Designing an antibody Fv against a Metallibacterium DUF4426 protein

The target is a DUF4426 domain-containing protein from Metallibacterium: MRACVRSTLVALLLPFLPLTTLHAADAVKAQGYAIYYSAVATDTIPAQVAARHGLRRAADEGVVNISVMRGPDAARGTPVAATVRGAAYTLLGKRIALSFRAVDDAGMVYYLAALHIPRPDTLRFVLTVTPAGAAPIAVDFSRDFP

The starting Fv, with its heavy chain (HC) and light chain (LC) each numbered sequentially: VH: QVQLQESGPGLVKPSETLSLTCTVSGFSPGFYYDHWVRQAPGKGLEWLGVINDRGNTRYNTPFTSRLTISVDTSKNQFSLKLSSVTAADTAVYYCARHIIGDSAHWGQGTLVTVSS VL: EIVLTQSPDFQSVTPKEKVTITCRASQSVDDDLHWYQQKPDQSPKLLIKHVSELASGIPSRFSGSGSGTDFTLTINSLEAEDAATYYCQQKDSNPITFGQGTKLEIK

The predicted pose of the binder on its target:
């Protein structure tokens, strides 16, 4: 059963983003890696988590979270260092540059970028994730912010 | 190599609906935003709205009640419907595709006259 | 709505001269300011994106500068084919707006 440890790594990376975790992990799988991604308004993040990461909780503030795992499945995957770059785009095509910082949380490595959310809008996130020693992997997804 | 062509009736009666289609040919090497822009005779450019390849739209405020932009990705087409037209809607109508990481590609424009 | 005011509205110029067109925004548009060229009976053509980045195939005699609310398009050594109307455009905020245009004619 490939999903037997389905929630362990996702729960550690997104323990306080329950709606996306319960429904399905948003991920891109390529080159033996699984790249988990999320983008949410910071007012949906528990206060303790936001404070830990220096995030201001507000409906017009957002955070992008990227986690890179290597392994045969999510249950046995190993966190991998990566370079994450990219931008978000509004429906008008305005580019919002994203600056990712690495977070090492008890051996779990993930990447955070904060941004202002122009509401109402649909933001498209166009990212390049390059695991250490590997070719770049494209990550392209959208989120509605009514 | 990306080319856009507007098509539709050049004459529309007042109170009726203006309907245009933009057909895109050539490869679009990225994600894109499809726009409609118009230019009344002797006047400047007026943006009408935008649609992305997933059907999300934004409209210029005075048009929100009359304007519908739609996309058919299987035909590489997007369209404009503007209801309840008046003589003030007489203009050259342009379609345009803005490809992120590339450039903006415009159709040649089509004159639509609103007259009885 | 962000109003873009261009100056001048019209300019008659001699070939080889330097031409400067300004665009002033009613509020900051950051770097989301773009320039278009429109020749008579033609569609608009993108010249410069994000203030200063030349679009593909645009001659290096065109340049852009500025930030925030004040922007400039410069044509170094005007050519006869540069006779056109020039528009600035902002995409920072809905709705997308254009300046009123600057018409250049050749003497």
């Amino acid at each position: 059963m490939r999903a037997c440890v389905r929630s362990t790594l996702v729960a550690l990376l997104l323990p306080f983003l329950p709606l996306t975790t319960l429904h399905a992990a948003d991920a891109v799988k390529a080159q033996g890696y699984a790249i988990y991604y999320s983008a949410v308004a910071t007012d949906t993040i528990p206060a303790q988590v936001a404070a830990r990461h220096g995030l201001r909780r507000a409906a017009d503030e957002g955070v992008v979270n990227i986690s890179v795992m290597r392994g045969p499945d999510a249950a046995r995957g190993t966190p991998v260092a990566a370079t994450v770059r990219g931008a978000a785009y509004t429906l008008l095509g305005k580019r919002i540059a994203l600056s990712f910082r690495a977070v090492d949380d008890a051996g779990m490595v993930y990447y955070l970028a904060a941004l202002h959310i122009p509401r109402p809008d649909t933001l498209r996130f166009v990212l390049t994730v390059t695991p250490a020693g590997a070719a770049p992997i494209a990550v392209d997804f959208s989120r509605d912010f009514p | 190599q990306v080319q856009l062509q507007e098509s539709g009736p050049g004459l529309v009666k007042p109170s009726e609906t203006l309907s245009l289609t933009c057909t895109v040919s050539g490869f679009s090497p990225g994600f894109y935003y499809d726009h409609w822009v118009r230019q009344a005779p002797g006047k400047g450019l007026e943006w009408l709205g935008v649609i992305n390849d997933r059907g999300n739209t934004r409209y210029n405020t005075p048009f929100t009640s009359r304007l519908t932009i739609s996309v058919d990705t299987s035909k590489n087409q997007f369209s404009l419907k503007l209801s309840s037209v008046t003589a003030a809607d007489t203009a050259v109508y342009y379609c345009a595709r803005h490809i992120i990481g590339d450039s903006a590609h415009w159709g040649q424009g089509t004159l639509v006259t609103v007259s009885s | 709505e962000i109003v873009l005011t261009q100056s001048p509205d019209f300019q008659s110029v001699t070939p080889k001269e330097k031409v400067t067109i300004t665009c002033r925004a009613s509020q900051s548009v950051d770097d989301d300011l773009h320039w278009y060229q429109q020749k008579p009976d033609q569609s608009p053509k993108l010249l410069i994106k994000h203030v200063s980045e030349l679009a593909s195939g645009i001659p290096s005699r065109f340049s852009g500068s500025g930030s925030g609310t004040d922007f400039t398009l410069t044509i170094n050594s005007l050519e006869a084919e540069d006779a056109a109307t020039y528009y600035c455009q902002q995409k920072d905020s809905n709705p997308i707006t254009f300046g009123q245009g600057t018409k250049l004619e050749i003497k």

All structures and outcomes here are computed predictions, and real binding may differ.

1. HC Thr57, in CDR-H2, only grazes the target's Leu91. What does the swap Thr57Ser do? Prediction: Binding is essentially unchanged, and the starting Fv remains the parent sequence. Serine grazes the same leucine, so the missing methyl group probably contributes little.

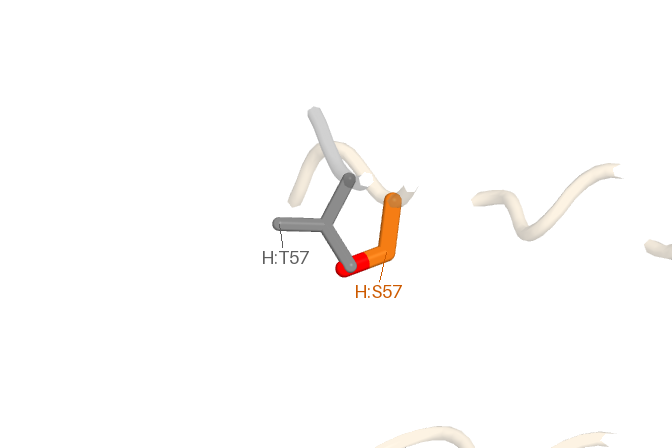
HC Thr57Ser, with the old side chain gray and the new one orange; target residues, blue in close-ups, are too distant to appear here. Dashes in these pictures mark polar contacts in a single prediction; a bond that most other predictions lack is treated as absent in the text.

2. HC Phe31, in CDR-H1, rests against the target's Tyr89, Arg124 and Val126. How does Phe31Ile fare? Prediction: The mutant is expected to bind about as well, and the parent sequence stays. Isoleucine keeps only the Val126 contact, which suggests that the ring's wider reach is dispensable.

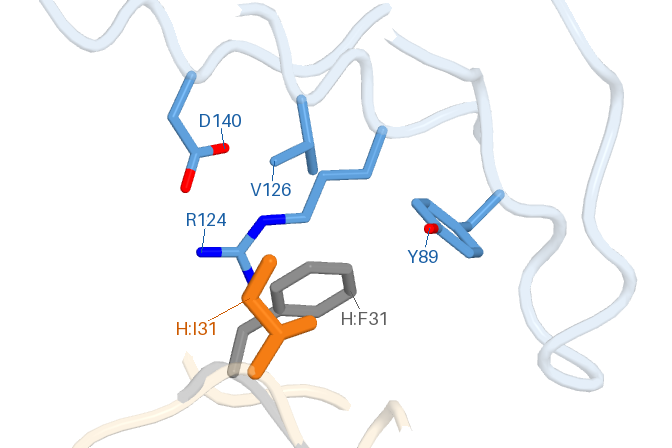
HC Phe31Ile beside the target's Tyr89, Arg124, Val126 and Asp140.

3. LC Asn94, in CDR-L3, brushes the target's Leu92. What comes of Asn94Trp? Prediction: This swap is predicted to impair binding and is dropped. Tryptophan still only brushes Leu92, adding bulk without new packing, though the contacts do not explain the loss.

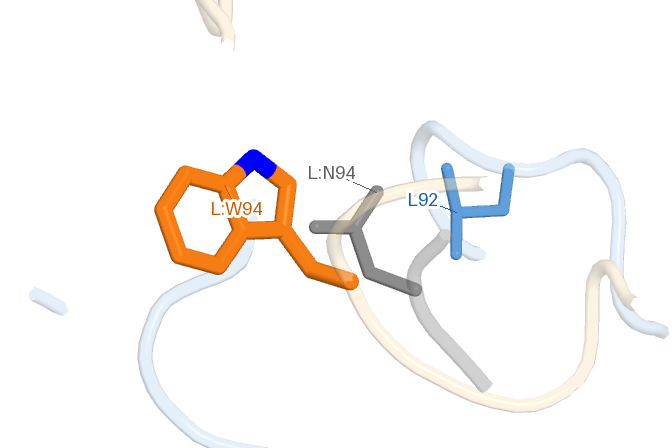
LC Asn94Trp near the target's Leu92.

4. LC Asp92, also in CDR-L3, forms a salt bridge with the target's Lys94. What happens with Asp92Arg? Prediction: Modelled binding is impaired, so aspartate stays. Arginine puts a positive charge beside the positive lysine, probably turning an attraction into a repulsion.

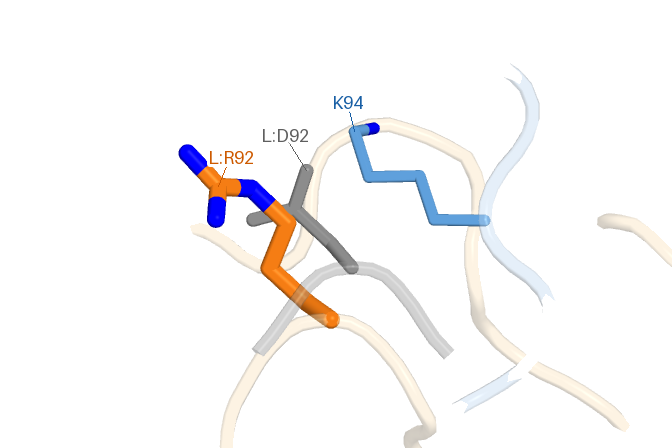
LC Asp92Arg with the target's Lys94.

5. HC Val50, in CDR-H2, lightly touches the target's loop residues Leu91 and Leu92. What does Val50Tyr bring? Prediction: It is predicted to impair binding severely and is discarded. The mutant cannot be placed reliably on the target, so its contacts are unknown. One possibility is that tyrosine fills space the two leucines need.

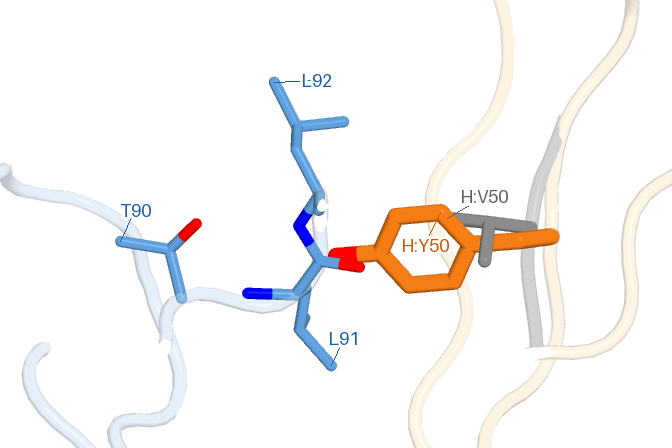
HC Val50Tyr, laid onto the parent's pose, with the target's Thr90, Leu91 and Leu92.

6. LC Asp32, in CDR-L1, lies against the target's Lys94. How does binding respond to Asp32Ser? Prediction: The swap is predicted to improve binding greatly, and this mutant becomes the parent sequence. Serine scarcely reaches Lys94, but contacts appear elsewhere: HC Tyr33 meets the target's Tyr89, HC Val50 settles against its Leu91, and HC Arg54 forms a salt bridge with its Asp144. A smaller side chain may let the whole Fv seat more closely.

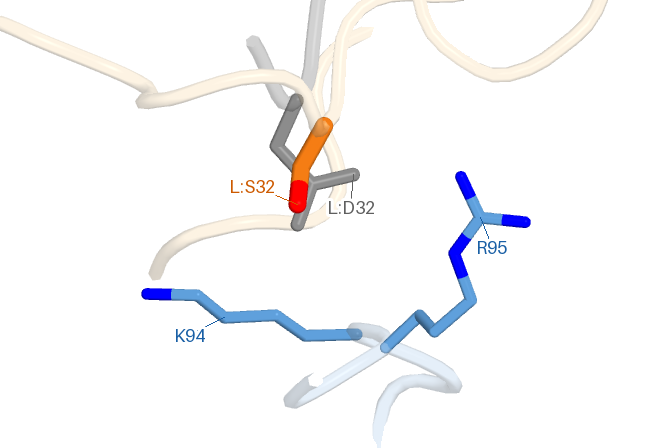
LC Asp32Ser beside the target's Lys94 and Arg95.

7. LC Ile96, in CDR-L3, nestles against the target's Leu92. What follows from Ile96Tyr? Prediction: Computed binding is sharply impaired, and isoleucine is retained. Tyrosine still contacts Leu92 and even hydrogen-bonds to its backbone, but the packing just gained by HC Tyr33 and HC Val50 disappears. The larger ring probably shifts the fit, at a cost the hydrogen bond cannot repay.

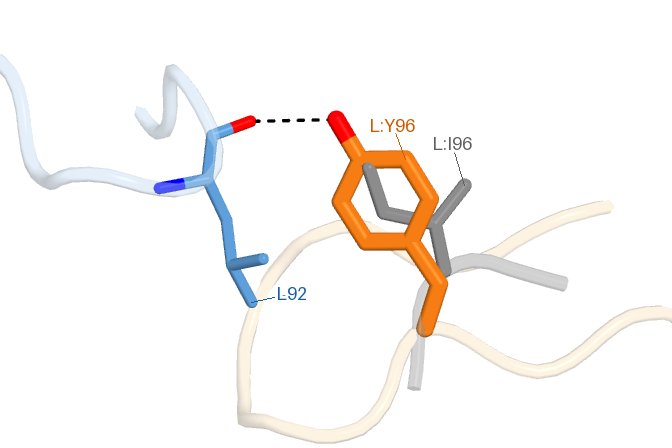
LC Ile96Tyr with the target's Leu92.

8. HC Arg54, in CDR-H2, now pairs with the target's Asp144. What is the effect of Arg54Asn? Prediction: Binding is expected to hold steady, and the parent sequence is unchanged. Asparagine gives up the salt bridge and only skims the target's Arg124. That bridge is therefore unlikely to be the main benefit of LC Asp32Ser.

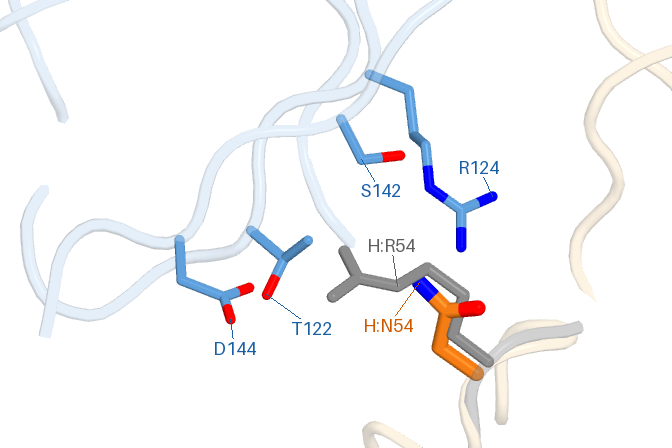
HC Arg54Asn among the target's Thr122, Arg124, Ser142 and Asp144.

9. HC Arg58, in CDR-H2, lies along the target's Leu91 and Leu92 and hydrogen-bonds to the backbone of its Pro120. Where does Arg58His lead? Prediction: There is no appreciable change in modelled binding, so arginine stays. Histidine loses the hydrogen bond but covers both leucines, which may be the more useful job at this position.

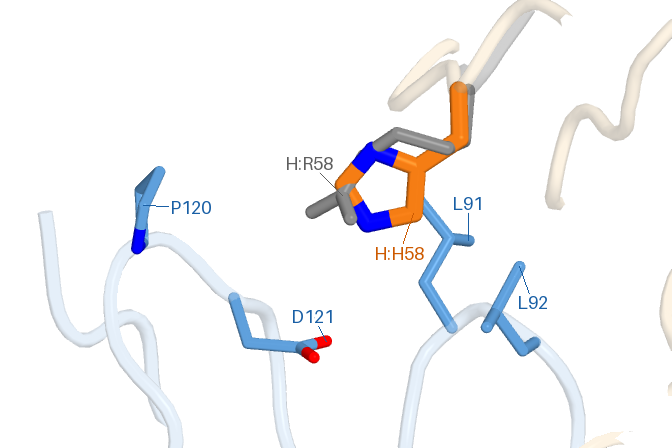
HC Arg58His with the target's Leu91, Leu92, Pro120 and Asp121.

10. Return to LC Ile96 and its contact with the target's Leu92. What does Ile96Phe do? Prediction: It is predicted to impair binding greatly and is set aside. Phenylalanine hardly touches Leu92, and HC Tyr33, Trp47 and Val50 lose their packing against the target's Tyr89, Leu92 and Leu91, respectively. Both aromatic swaps fare badly, which points to the ring's size and shape more than to tyrosine's hydroxyl.

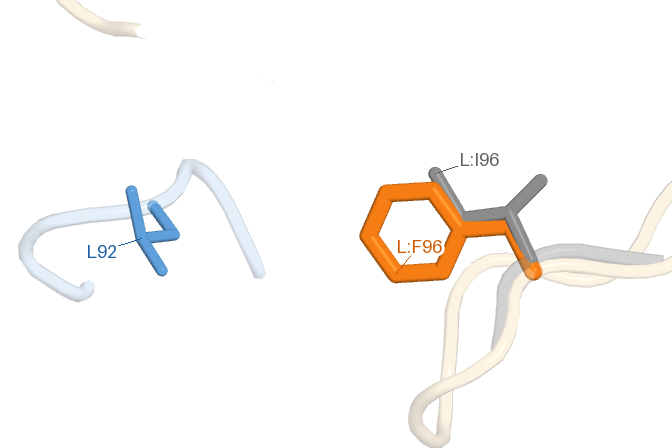
LC Ile96Phe near the target's Leu92, with the parent laid onto the mutant's pose.

11. LC Ser32 makes only glancing contact with the target's Lys94. How does Ser32Thr compare? Prediction: Binding is expected to be strongly impaired, and serine remains. Threonine presses on Lys94, and the three HC contacts that arrived with serine are lost. Even one extra methyl group seems enough to disturb the seating.

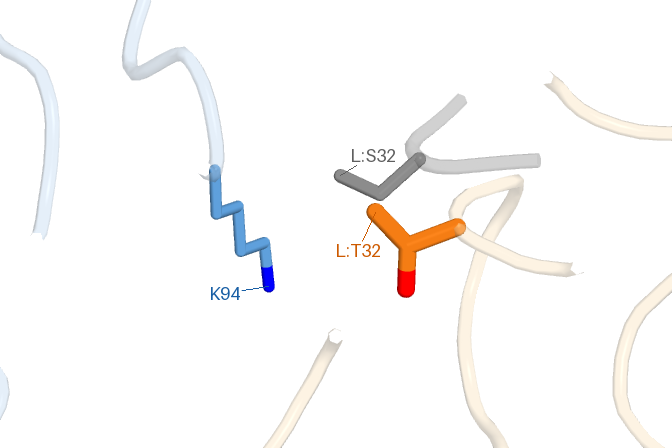
LC Ser32Thr beside the target's Lys94.

12. From that same LC serine, just within reach of the target's Lys94, what about Ser32Trp? Prediction: This too is predicted to impair binding severely and is not kept. Tryptophan leans on Lys94, while HC Tyr33 loses its packing against the target's Tyr89 and HC Trp47 against its Leu92. HC Arg54 trades the target's Asp144 for Asp140. Aspartate, threonine and tryptophan differ in chemistry, yet all press on Lys94 and trail serine, so size is the likely issue.

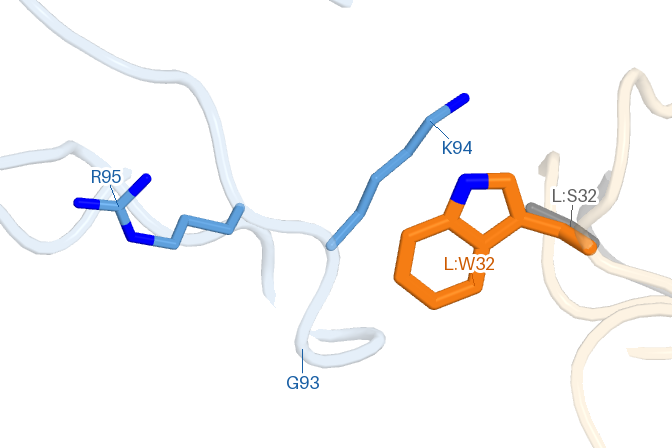
LC Ser32Trp with the target's Gly93, Lys94 and Arg95, the parent laid onto the mutant's pose.

13. LC Lys91, in CDR-L3, grazes the target's Leu92 and Lys94. What results from Lys91Ile? Prediction: Isoleucine is predicted to improve binding, and it joins LC Ser32 in the parent sequence. It fits against the target's Gly93 and Lys94. The gain may come from this packing, from removing a positive charge near Lys94, or from both.

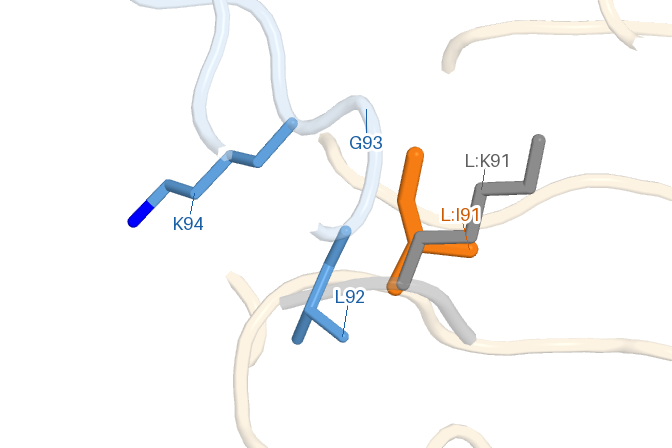
LC Lys91Ile beside the target's Leu92, Gly93 and Lys94.

14. LC Asp92 still holds its salt bridge to the target's Lys94. How does Asp92Pro turn out? Prediction: Computed binding is heavily impaired, so the parent sequence stands. Proline touches Lys94 but cannot pair with its charge. Among several shifts elsewhere, HC Tyr33 loses its packing against the target's Tyr89 and HC Val50 against its Leu91. As with arginine here, the lost salt bridge probably matters, and proline may also distort the loop.

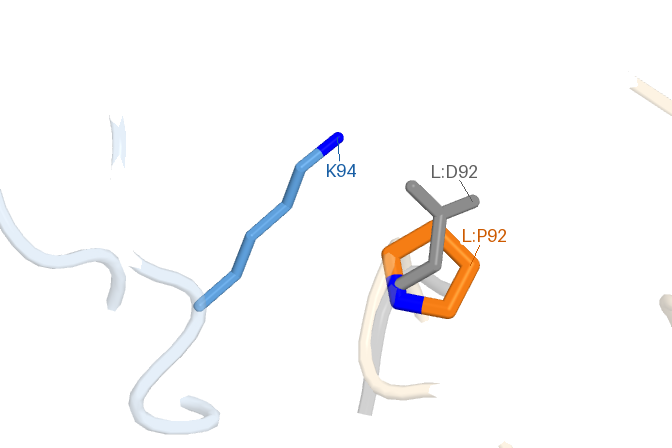
LC Asp92Pro with the target's Lys94.

15. HC Ile100, in CDR-H3, sits against the target's Tyr89 and Val126. What does Ile100Trp change? Prediction: The swap is predicted to impair binding and is left out. Tryptophan keeps both contacts and adds a hydrogen bond to Tyr89. However, HC Tyr33 and HC Val50 lose their packing against the target's Tyr89 and Leu91, and HC Phe31 moves from its Asp140 to Tyr89. The large ring may gain locally at its neighbours' expense.

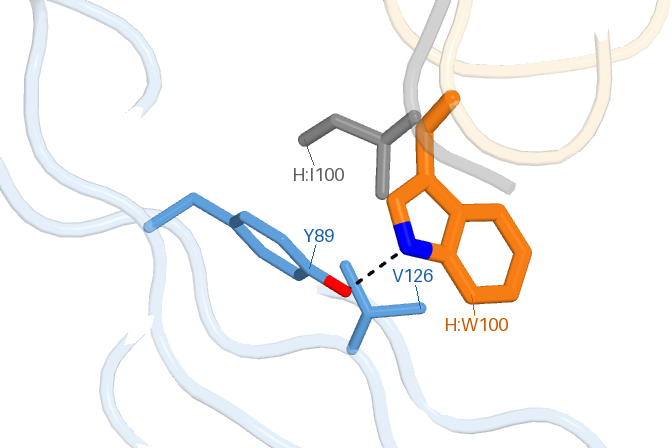
HC Ile100Trp beside the target's Tyr89 and Val126.

The best design carries LC Asp32Ser and LC Lys91Ile, has a confidently modelled interface, and is predicted to bind far better than the starting Fv: VH: QVQLQESGPGLVKPSETLSLTCTVSGFSPGFYYDHWVRQAPGKGLEWLGVINDRGNTRYNTPFTSRLTISVDTSKNQFSLKLSSVTAADTAVYYCARHIIGDSAHWGQGTLVTVSS VL: EIVLTQSPDFQSVTPKEKVTITCRASQSVDDSLHWYQQKPDQSPKLLIKHVSELASGIPSRFSGSGSGTDFTLTINSLEAEDAATYYCQQIDSNPITFGQGTKLEIK

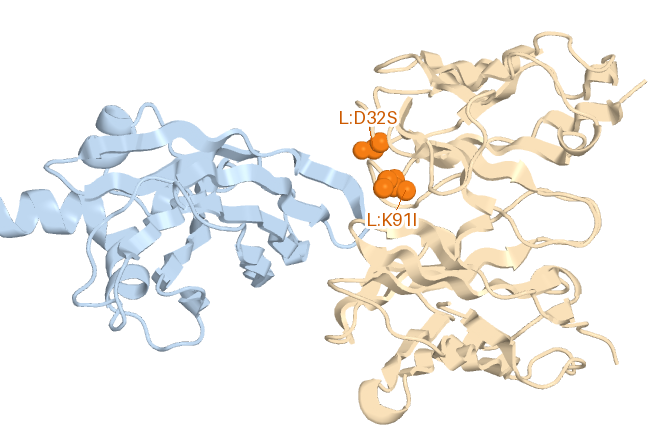
The final complex, with the target pale blue, the Fv pale orange, and LC Ser32 and LC Ile91 as orange spheres.

What, then, does this target want? The predictions favor a close, largely nonpolar fit around its stretch from Tyr89 to Gly93, centred on Leu91 and Leu92. HC Tyr33, Trp47, Val50 and Arg58 surround those leucines together with LC Ile96, and HC Tyr33 also hydrogen-bonds to the backbone of the target's Thr90. Isoleucine suits LC 91, against the target's Gly93 and Lys94, and HC 100, against its Tyr89 and Val126.

Around this core, the predictions favor acidic partners for the target's basic residues: LC Asp92 and Asp30 for Lys94, LC Glu53 for Arg95, and HC Asp53 for Arg124. Of these, only LC Asp92 is tested by swaps. LC 32 does best with a small serine, while HC 31, 54, 57 and 58 each tolerate the one alternative tried.

The swaps to avoid are those that put anything larger than serine at LC 32, remove the acid at LC 92, or bring aromatic bulk to HC 50, HC 100, LC 94 or LC 96. Preserving the fit around the target's two leucines appears to count for more than adding a hydrogen bond.